Interviewer: The target is the dinitrogenase iron-molybdenum cofactor protein from Peptostreptococcaceae: MKICFPVKEDKGLDSVLYGHFGTAPIFIVCDTETGEFEAVENGHLDPATGKHPEGQCNPVKALNGAVVDVAVVAGIGKGAMMKLGEAGISVYQGNSLLNVKGNLDMIKEGKLILFDINKTCLHHH

The starting binder is a nanobody, numbered sequentially along its chain: QVQLQESGGGLVQPGGSLRLSCAASGSISDFNILGWYRQDPGKGRELVALISKRGRTLYAGSVKGRFTISRDNAKNTVYLEMSSLKPEDTAVYYCNAYRYTRSGSAETFWGQGTQVTVSS

This is the structural model for those sequences.
Amino acid sequence: MKICFPVKEDKGLDSVLYGHFGTAPIFIVCDTETGEFEAVENGHLDPATGKHPEGQCNPVKALNGAVVDVAVVAGIGKGAMMKLGEAGISVYQGNSLLNVKGNLDMIKEGKLILFDINKTCLHHH
Amino acid sequence: QVQLQESGGGLVQPGGSLRLSCAASGSISDFNILGWYRQDPGKGRELVALISKRGRTLYAGSVKGRFTISRDNAKNTVYLEMSSLKPEDTAVYYCNAYRYTRSGSAETFWGQGTQVTVSS
Repeated sequence: MKICFPVKEDKGLDSVLYGHFGTAPIFIVCDTETGEFEAVENGHLDPATGKHPEGQCNPVKALNGAVVDVAVVAGIGKGAMMKLGEAGISVYQGNSLLNVKGNLDMIKEGKLILFDINKTCLHHH
Repeated sequence: QVQLQESGGGLVQPGGSLRLSCAASGSISDFNILGWYRQDPGKGRELVALISKRGRTLYAGSVKGRFTISRDNAKNTVYLEMSSLKPEDTAVYYCNAYRYTRSGSAETFWGQGTQVTVSS
């Protein structure tokens, strides 16, 4: 399984999750079959501003040609989640209190929960 | 709309083997993730194995090396081959399928479960 983690900076498996998929500077892509991992620079950010083009949500382009089956995220916008899903990439809830290794350990313990895009809205009820 | 039906559970001795099957009422080729979960009484469901649309697999640490997930798109069926079974593998096993709709919603489907009991 190829698992993608949006991160702030490349510290390998010690990398801290970044709170927004589309603007993550780097992705750590882990292969759970081989134990190998790589850092992938976001292919959709303006190098001068660190932002993606205004009004353009392209999370597949952000992955910069990396092969990914699953994204484990601290946060993601609805448009990005939809486009990842259309590309065959499923989105799961990451634990932002853990680094990439901690999230991988959580997954090995069988703790993997689909991302709830409506979680913030549900608190009103 | 898509219905999932598990089969192949039963009583087996420690060290034994079982093959679970999950038959879908429709095409499984459109699902982003197919998987198996299991549940003990009084616990939440835990991940056992996933298989992606591209055929890559993920296993819980407790089953890695003993269990094998596979898919047969022509038969619309997901399998879990279990070997070297332990009493700790005793649970209800659920098939799960996950896809996105064109409206941007996520759809998840669960089977009704099949009991696996590993007892000496």

Designer: All structures and effects on binding here are a prediction model's estimates, not measurements.

Interviewer: I only have budget for variants expected to improve binding. Does N32Y/Y98L qualify?

Designer: It doesn't; predicted binding drops sharply. In the starting design, binder N32 in CDR1 hydrogen-bonds to the backbone of target G85 and rests against G88, while binder Y98 in CDR3 lies on target S90 and L114. The variant has no reliable bound structure, so I can't tell which substitution does the damage.

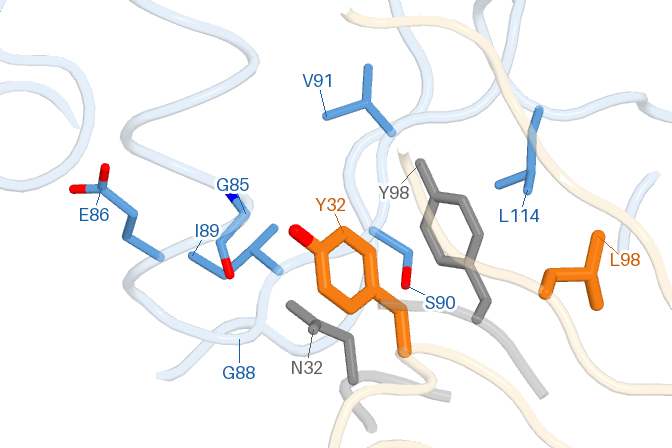
N32Y/Y98L near target G85, G88, S90 and L114, with old side chains gray, new ones orange and target residues blue. Each close-up shows one of several predicted models, with close polar atoms joined by dashes; the description keeps to bonds found in a majority of the models.

Interviewer: Is I33L/L58V an upgrade or a downgrade?

Designer: A large predicted downgrade. Binder I33 contacts target M1 and S90, and binder L58 in CDR2 sits against target M1, T32 and I107. Both stay hydrophobic, so altered shape or reach may be responsible, but the variant's placement is too uncertain to say.

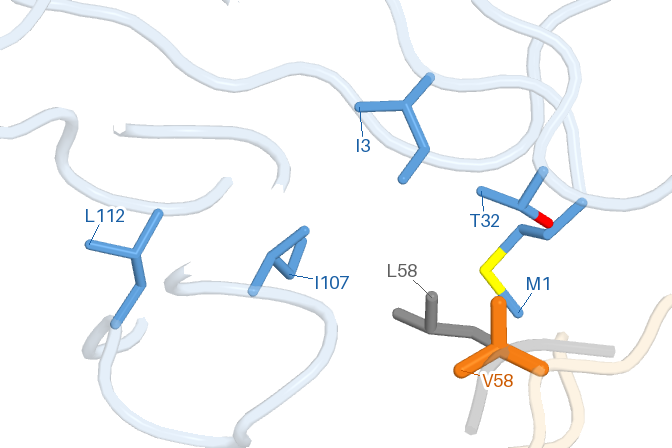
L58V beside target M1, T32 and I107.

Interviewer: Would L50F/R54K make the binder better?

Designer: Probably not; it looks far worse in the model. In CDR2, L50 grazes target M1, Y92 and L112. Binder R54 forms a salt bridge with target D69 and hydrogen-bonds to the V68 and A87 backbones. Phenylalanine may crowd the interface, and lysine offers fewer hydrogen bonds than arginine, but no convincing complex emerges to check either idea.

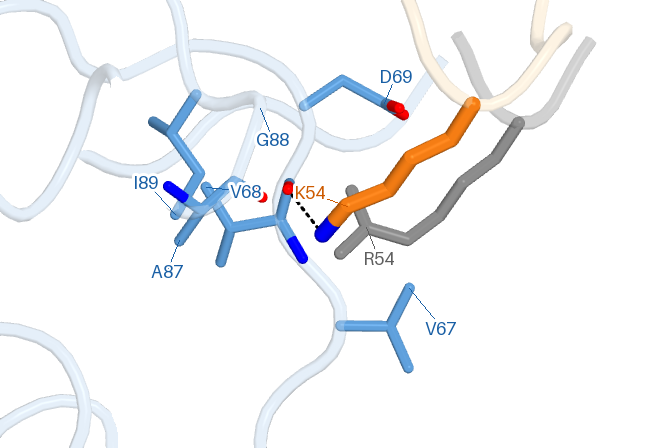
R54K near target V68, D69 and A87.

Interviewer: Good or bad for binding: Y98L/Y100I?

Designer: Good, by prediction, and this becomes the working design. In CDR3, L98 keeps target L114 but lets go of S90. Binder I100 still lies on target helix residues M81 and G85, without tyrosine's hydrogen bond to the V91 backbone. Binder N32 gains a hydrogen bond to the target I89 backbone, and binder T108 reaches target L114. Smaller aliphatic side chains may let the surfaces settle together, though neither substitution can take the credit alone.

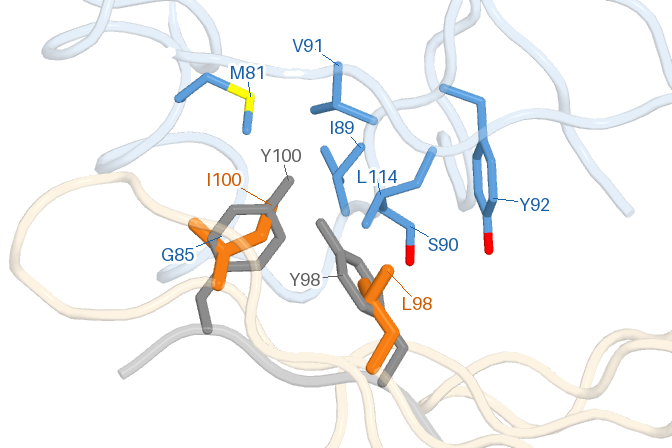
Y98L/Y100I among target M81, G85, V91 and L114.

Interviewer: Does I51F earn a place in my budget?

Designer: It does; predicted binding goes up, and it joins the working design. The contacts don't explain why: I51 in CDR2 only brushes target M1, and F51 makes no consistent target contact. The ring might support the loop from within the nanobody.

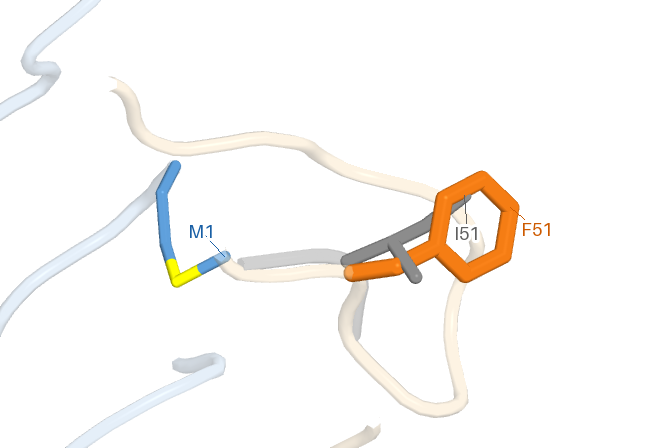
I51F with target M1.

Interviewer: Is L50V/L98Y a step up or down?

Designer: A long step down in predicted binding. Binder V50 still grazes target M1 but no longer Y92 or L112. Binder Y98 adds contact with target S90 and a hydrogen bond to the V91 backbone. Despite other new polar contacts, binder N32 loses target G88 and I89, and binder S52 loses target M1. Either substitution could be disturbing the fit.

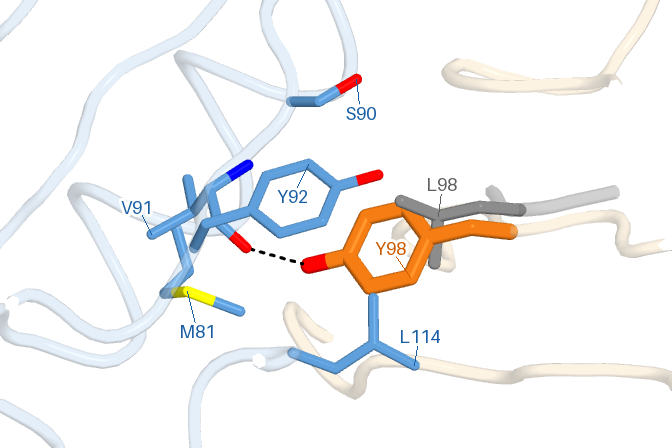
L98Y beside target S90, V91 and L114.

Interviewer: Would L98R improve the binder?

Designer: Probably not; its prediction looks worse. The arginine keeps target L114 and hydrogen-bonds to the L112 backbone. However, binder N32 trades its hold on target G85, G88 and I89 for a hydrogen bond to S90. I infer that a long, charged side chain fits poorly on this partly hydrophobic patch.

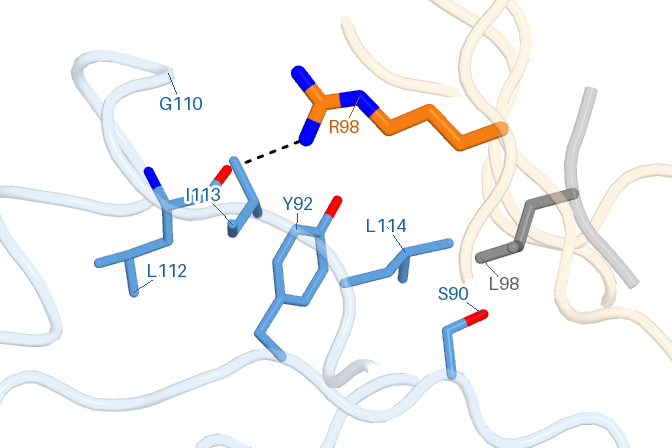
L98R near target L112 and L114.

Interviewer: Is I33V good or bad for binding?

Designer: Neither, the model says, so I33 stays. Valine is one carbon smaller and contacts target S90 just as isoleucine does, suggesting that carbon contributes little. Elsewhere, the salt bridge to target D69 passes from binder R56 to R54.

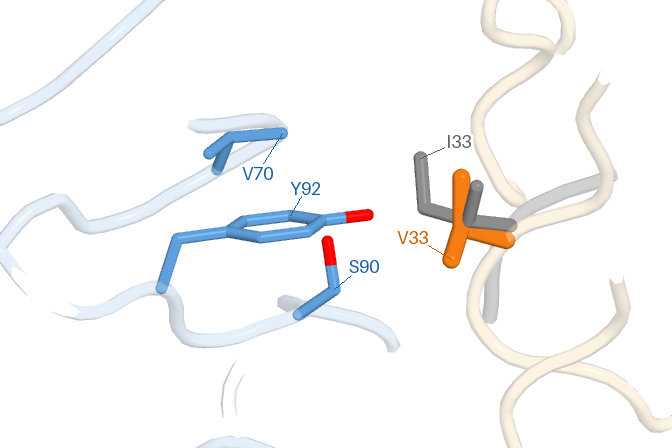
I33V with target V70, S90 and Y92.

Interviewer: Does N32D/K53V qualify for the budget?

Designer: It doesn't; computed binding falls steeply. Binder N32 hydrogen-bonds to the backbones of target G85 and I89, and K53 in CDR2 leans on target G88. Aspartate lacks asparagine's hydrogen-bond donor and could be unwelcome beside backbone carbonyls. With two substitutions and no trustworthy bound structure, that remains a guess.

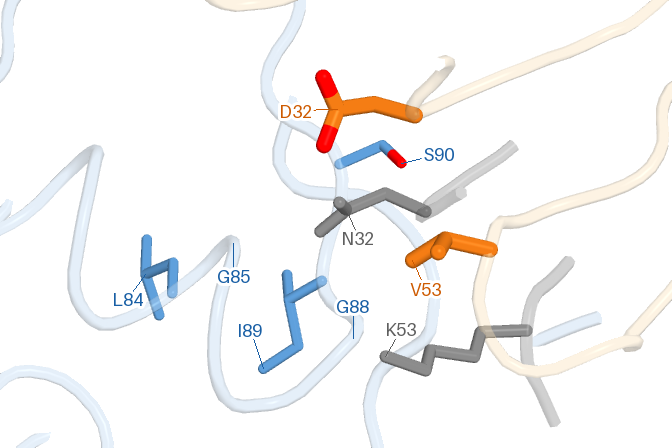
N32D/K53V near target G85, G88 and I89.

Interviewer: Upgrade or downgrade: S52G?

Designer: Neither; a sideways move in the predictions, so S52 stays. This CDR2 serine touches target M1 and D69 and hydrogen-bonds to the latter, whereas glycine merely skims M1. Binder N32 also loses contacts, while binder I33 picks up target M1. The serine's hydrogen bond appears dispensable.

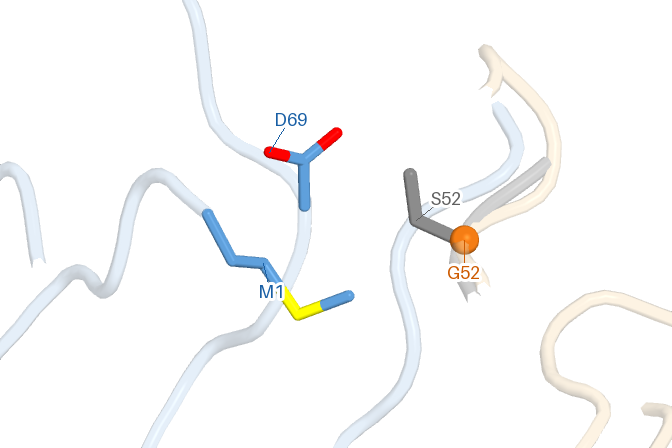
S52G beside target M1 and D69.

Interviewer: Would L98E/I100F make a better binder?

Designer: Probably not; it is predicted to be worse. Binder E98 retains target L114, and binder F100 leaves target G85 to spread over M81, S90, V91, L114 and F115. CDR3 also gains hydrogen bonds to target D116 and I117, but binder N32 loses target G88, I89 and S90. Those losses, or the cost of taking glutamate out of water, may outweigh the gains.

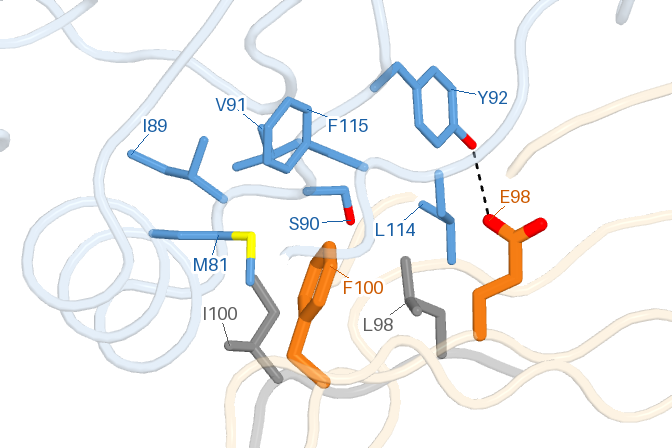
L98E/I100F among target M81, V91, L114 and F115.

Interviewer: Good or bad for binding: I33S/K53S?

Designer: Good, according to the model, and both enter the working design. Binder position 33 swaps its contact with target S90 for a hydrogen bond to Y92. Binder S53 stays against target G88 and adds a hydrogen bond to its backbone. Binder L50 now nestles against target M1 and Y92, although binder R56 loses its salt bridge to target D69. Together, the small hydroxyl-bearing side chains seem to permit a closer fit.

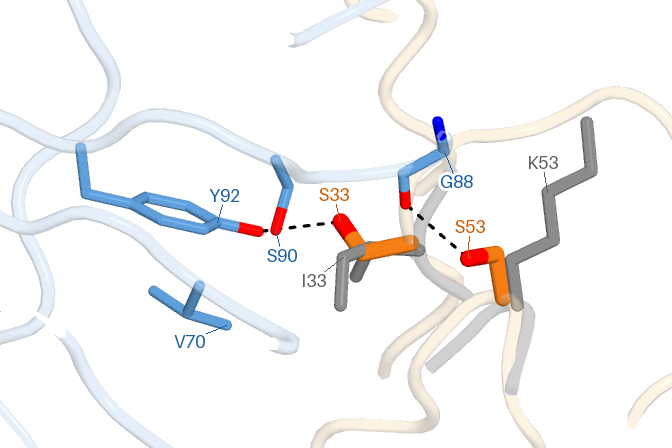
I33S/K53S near target G88, S90 and Y92.

Interviewer: Is S105T worth any of my budget?

Designer: No; predicted binding is flat, so S105 stays. Either residue at this CDR3 position only brushes target I117, so the added methyl probably has little to act on. A new contact between binder E46 and target G110 brings no evident benefit.

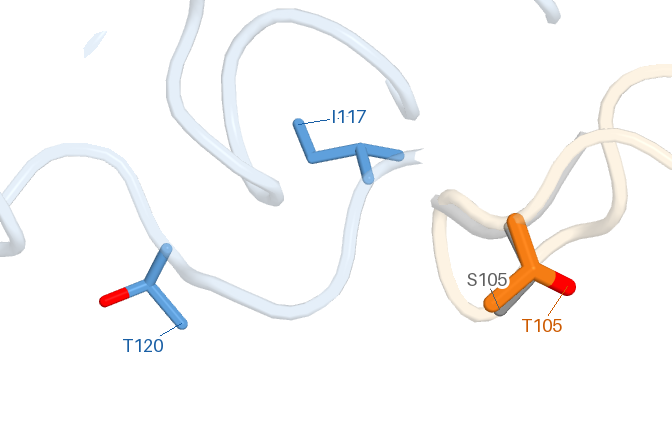
S105T with target I117 and T120.

Interviewer: Is L98Q an upgrade or a downgrade?

Designer: Neither; modelled binding is about level, so L98 stays. In the working design it now lies on target S90 and Y92. Glutamine keeps target S90 and hydrogen-bonds to the V91 backbone. Elsewhere, binder Y37 gains a hydrogen bond to target L112, while binder T108 loses target L114 and binder R54 its salt bridge. These exchanges may cancel, so the position apparently needn't be hydrophobic.

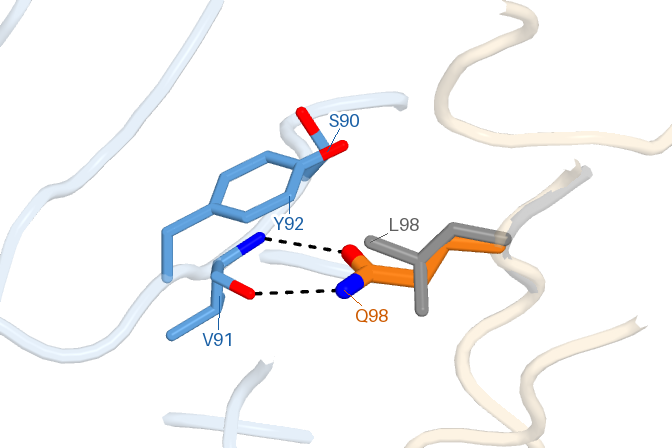
L98Q beside target S90, V91 and Y92.

Interviewer: Would S33Y/R54F make the binder better?

Designer: Probably not; it looks far worse by prediction. Tyrosine puts a bulky ring where binder S33 hydrogen-bonds to target Y92, and phenylalanine cannot reproduce binder R54's salt bridge with target D69. Either could matter, but the model can't place this variant with confidence.

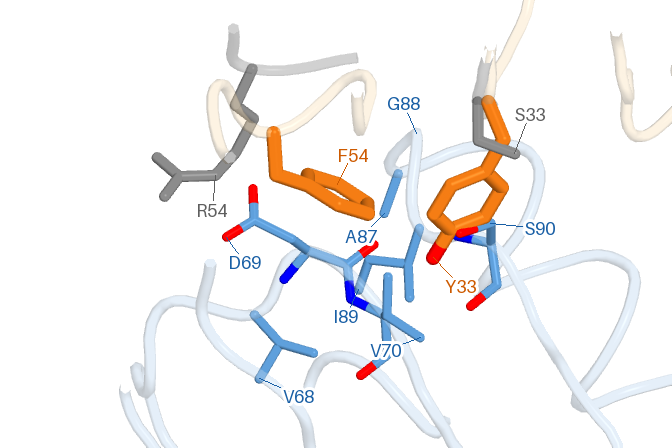
S33Y/R54F laid onto the earlier design's pose, near target D69, V70 and S90.

Interviewer: Good or bad for binding: S103Q?

Designer: Neither, in the predictions, so S103 stays. Serine and glutamine alike make only glancing contact with target helix residues K78 and M82. This part of CDR3 seems too peripheral for the extra length to matter.

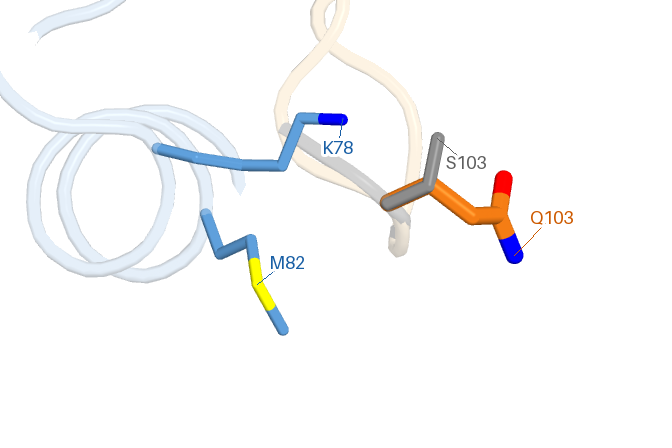
S103Q near target K78 and M82.

Interviewer: Which design comes out best across the rounds?

Designer: The one carrying I33S/I51F/K53S/Y98L/Y100I. It is predicted to bind far better than the start, with a confidently modelled interface: QVQLQESGGGLVQPGGSLRLSCAASGSISDFNSLGWYRQDPGKGRELVALFSSRGRTLYAGSVKGRFTISRDNAKNTVYLEMSSLKPEDTAVYYCNALRITRSGSAETFWGQGTQVTVSS

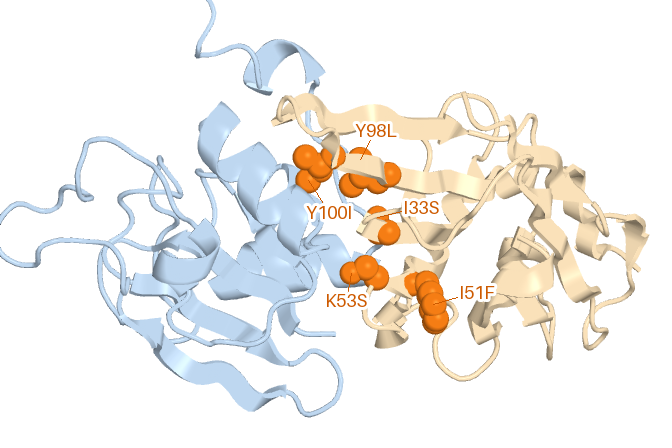
The final complex, with the target pale blue, the binder pale orange and side chains that differ from the start as orange spheres.

Interviewer: What does this target want from a binder?

Designer: The predictions favor small hydrogen-bonding side chains along the target's G85 to Y92 stretch: asparagine at binder position 32 and serines, tested together, at 33 and 53. They also favor moderate aliphatic bulk in CDR3, with L98 on target S90 and Y92, and binder I100 on target M81, G85 and V91. Glutamine serves about equally at 98, and phenylalanine at 51 seems to help indirectly.

The favored design keeps binder R54's positive charge at target D69, and binder leucines 50 and 58 around target M1. Framework L47 and G61 form backbone hydrogen bonds with target G110 and K108, while binder T108 and W110 cover target L114.

The predictions disfavor arginine at 98. On the weaker evidence of paired substitutions, they also argue against glutamate or tyrosine there, replacing N32 or R54, resizing L50 or L58, and putting a ring at 33. The substitutions tried at 52, 103 and 105 make little predicted difference.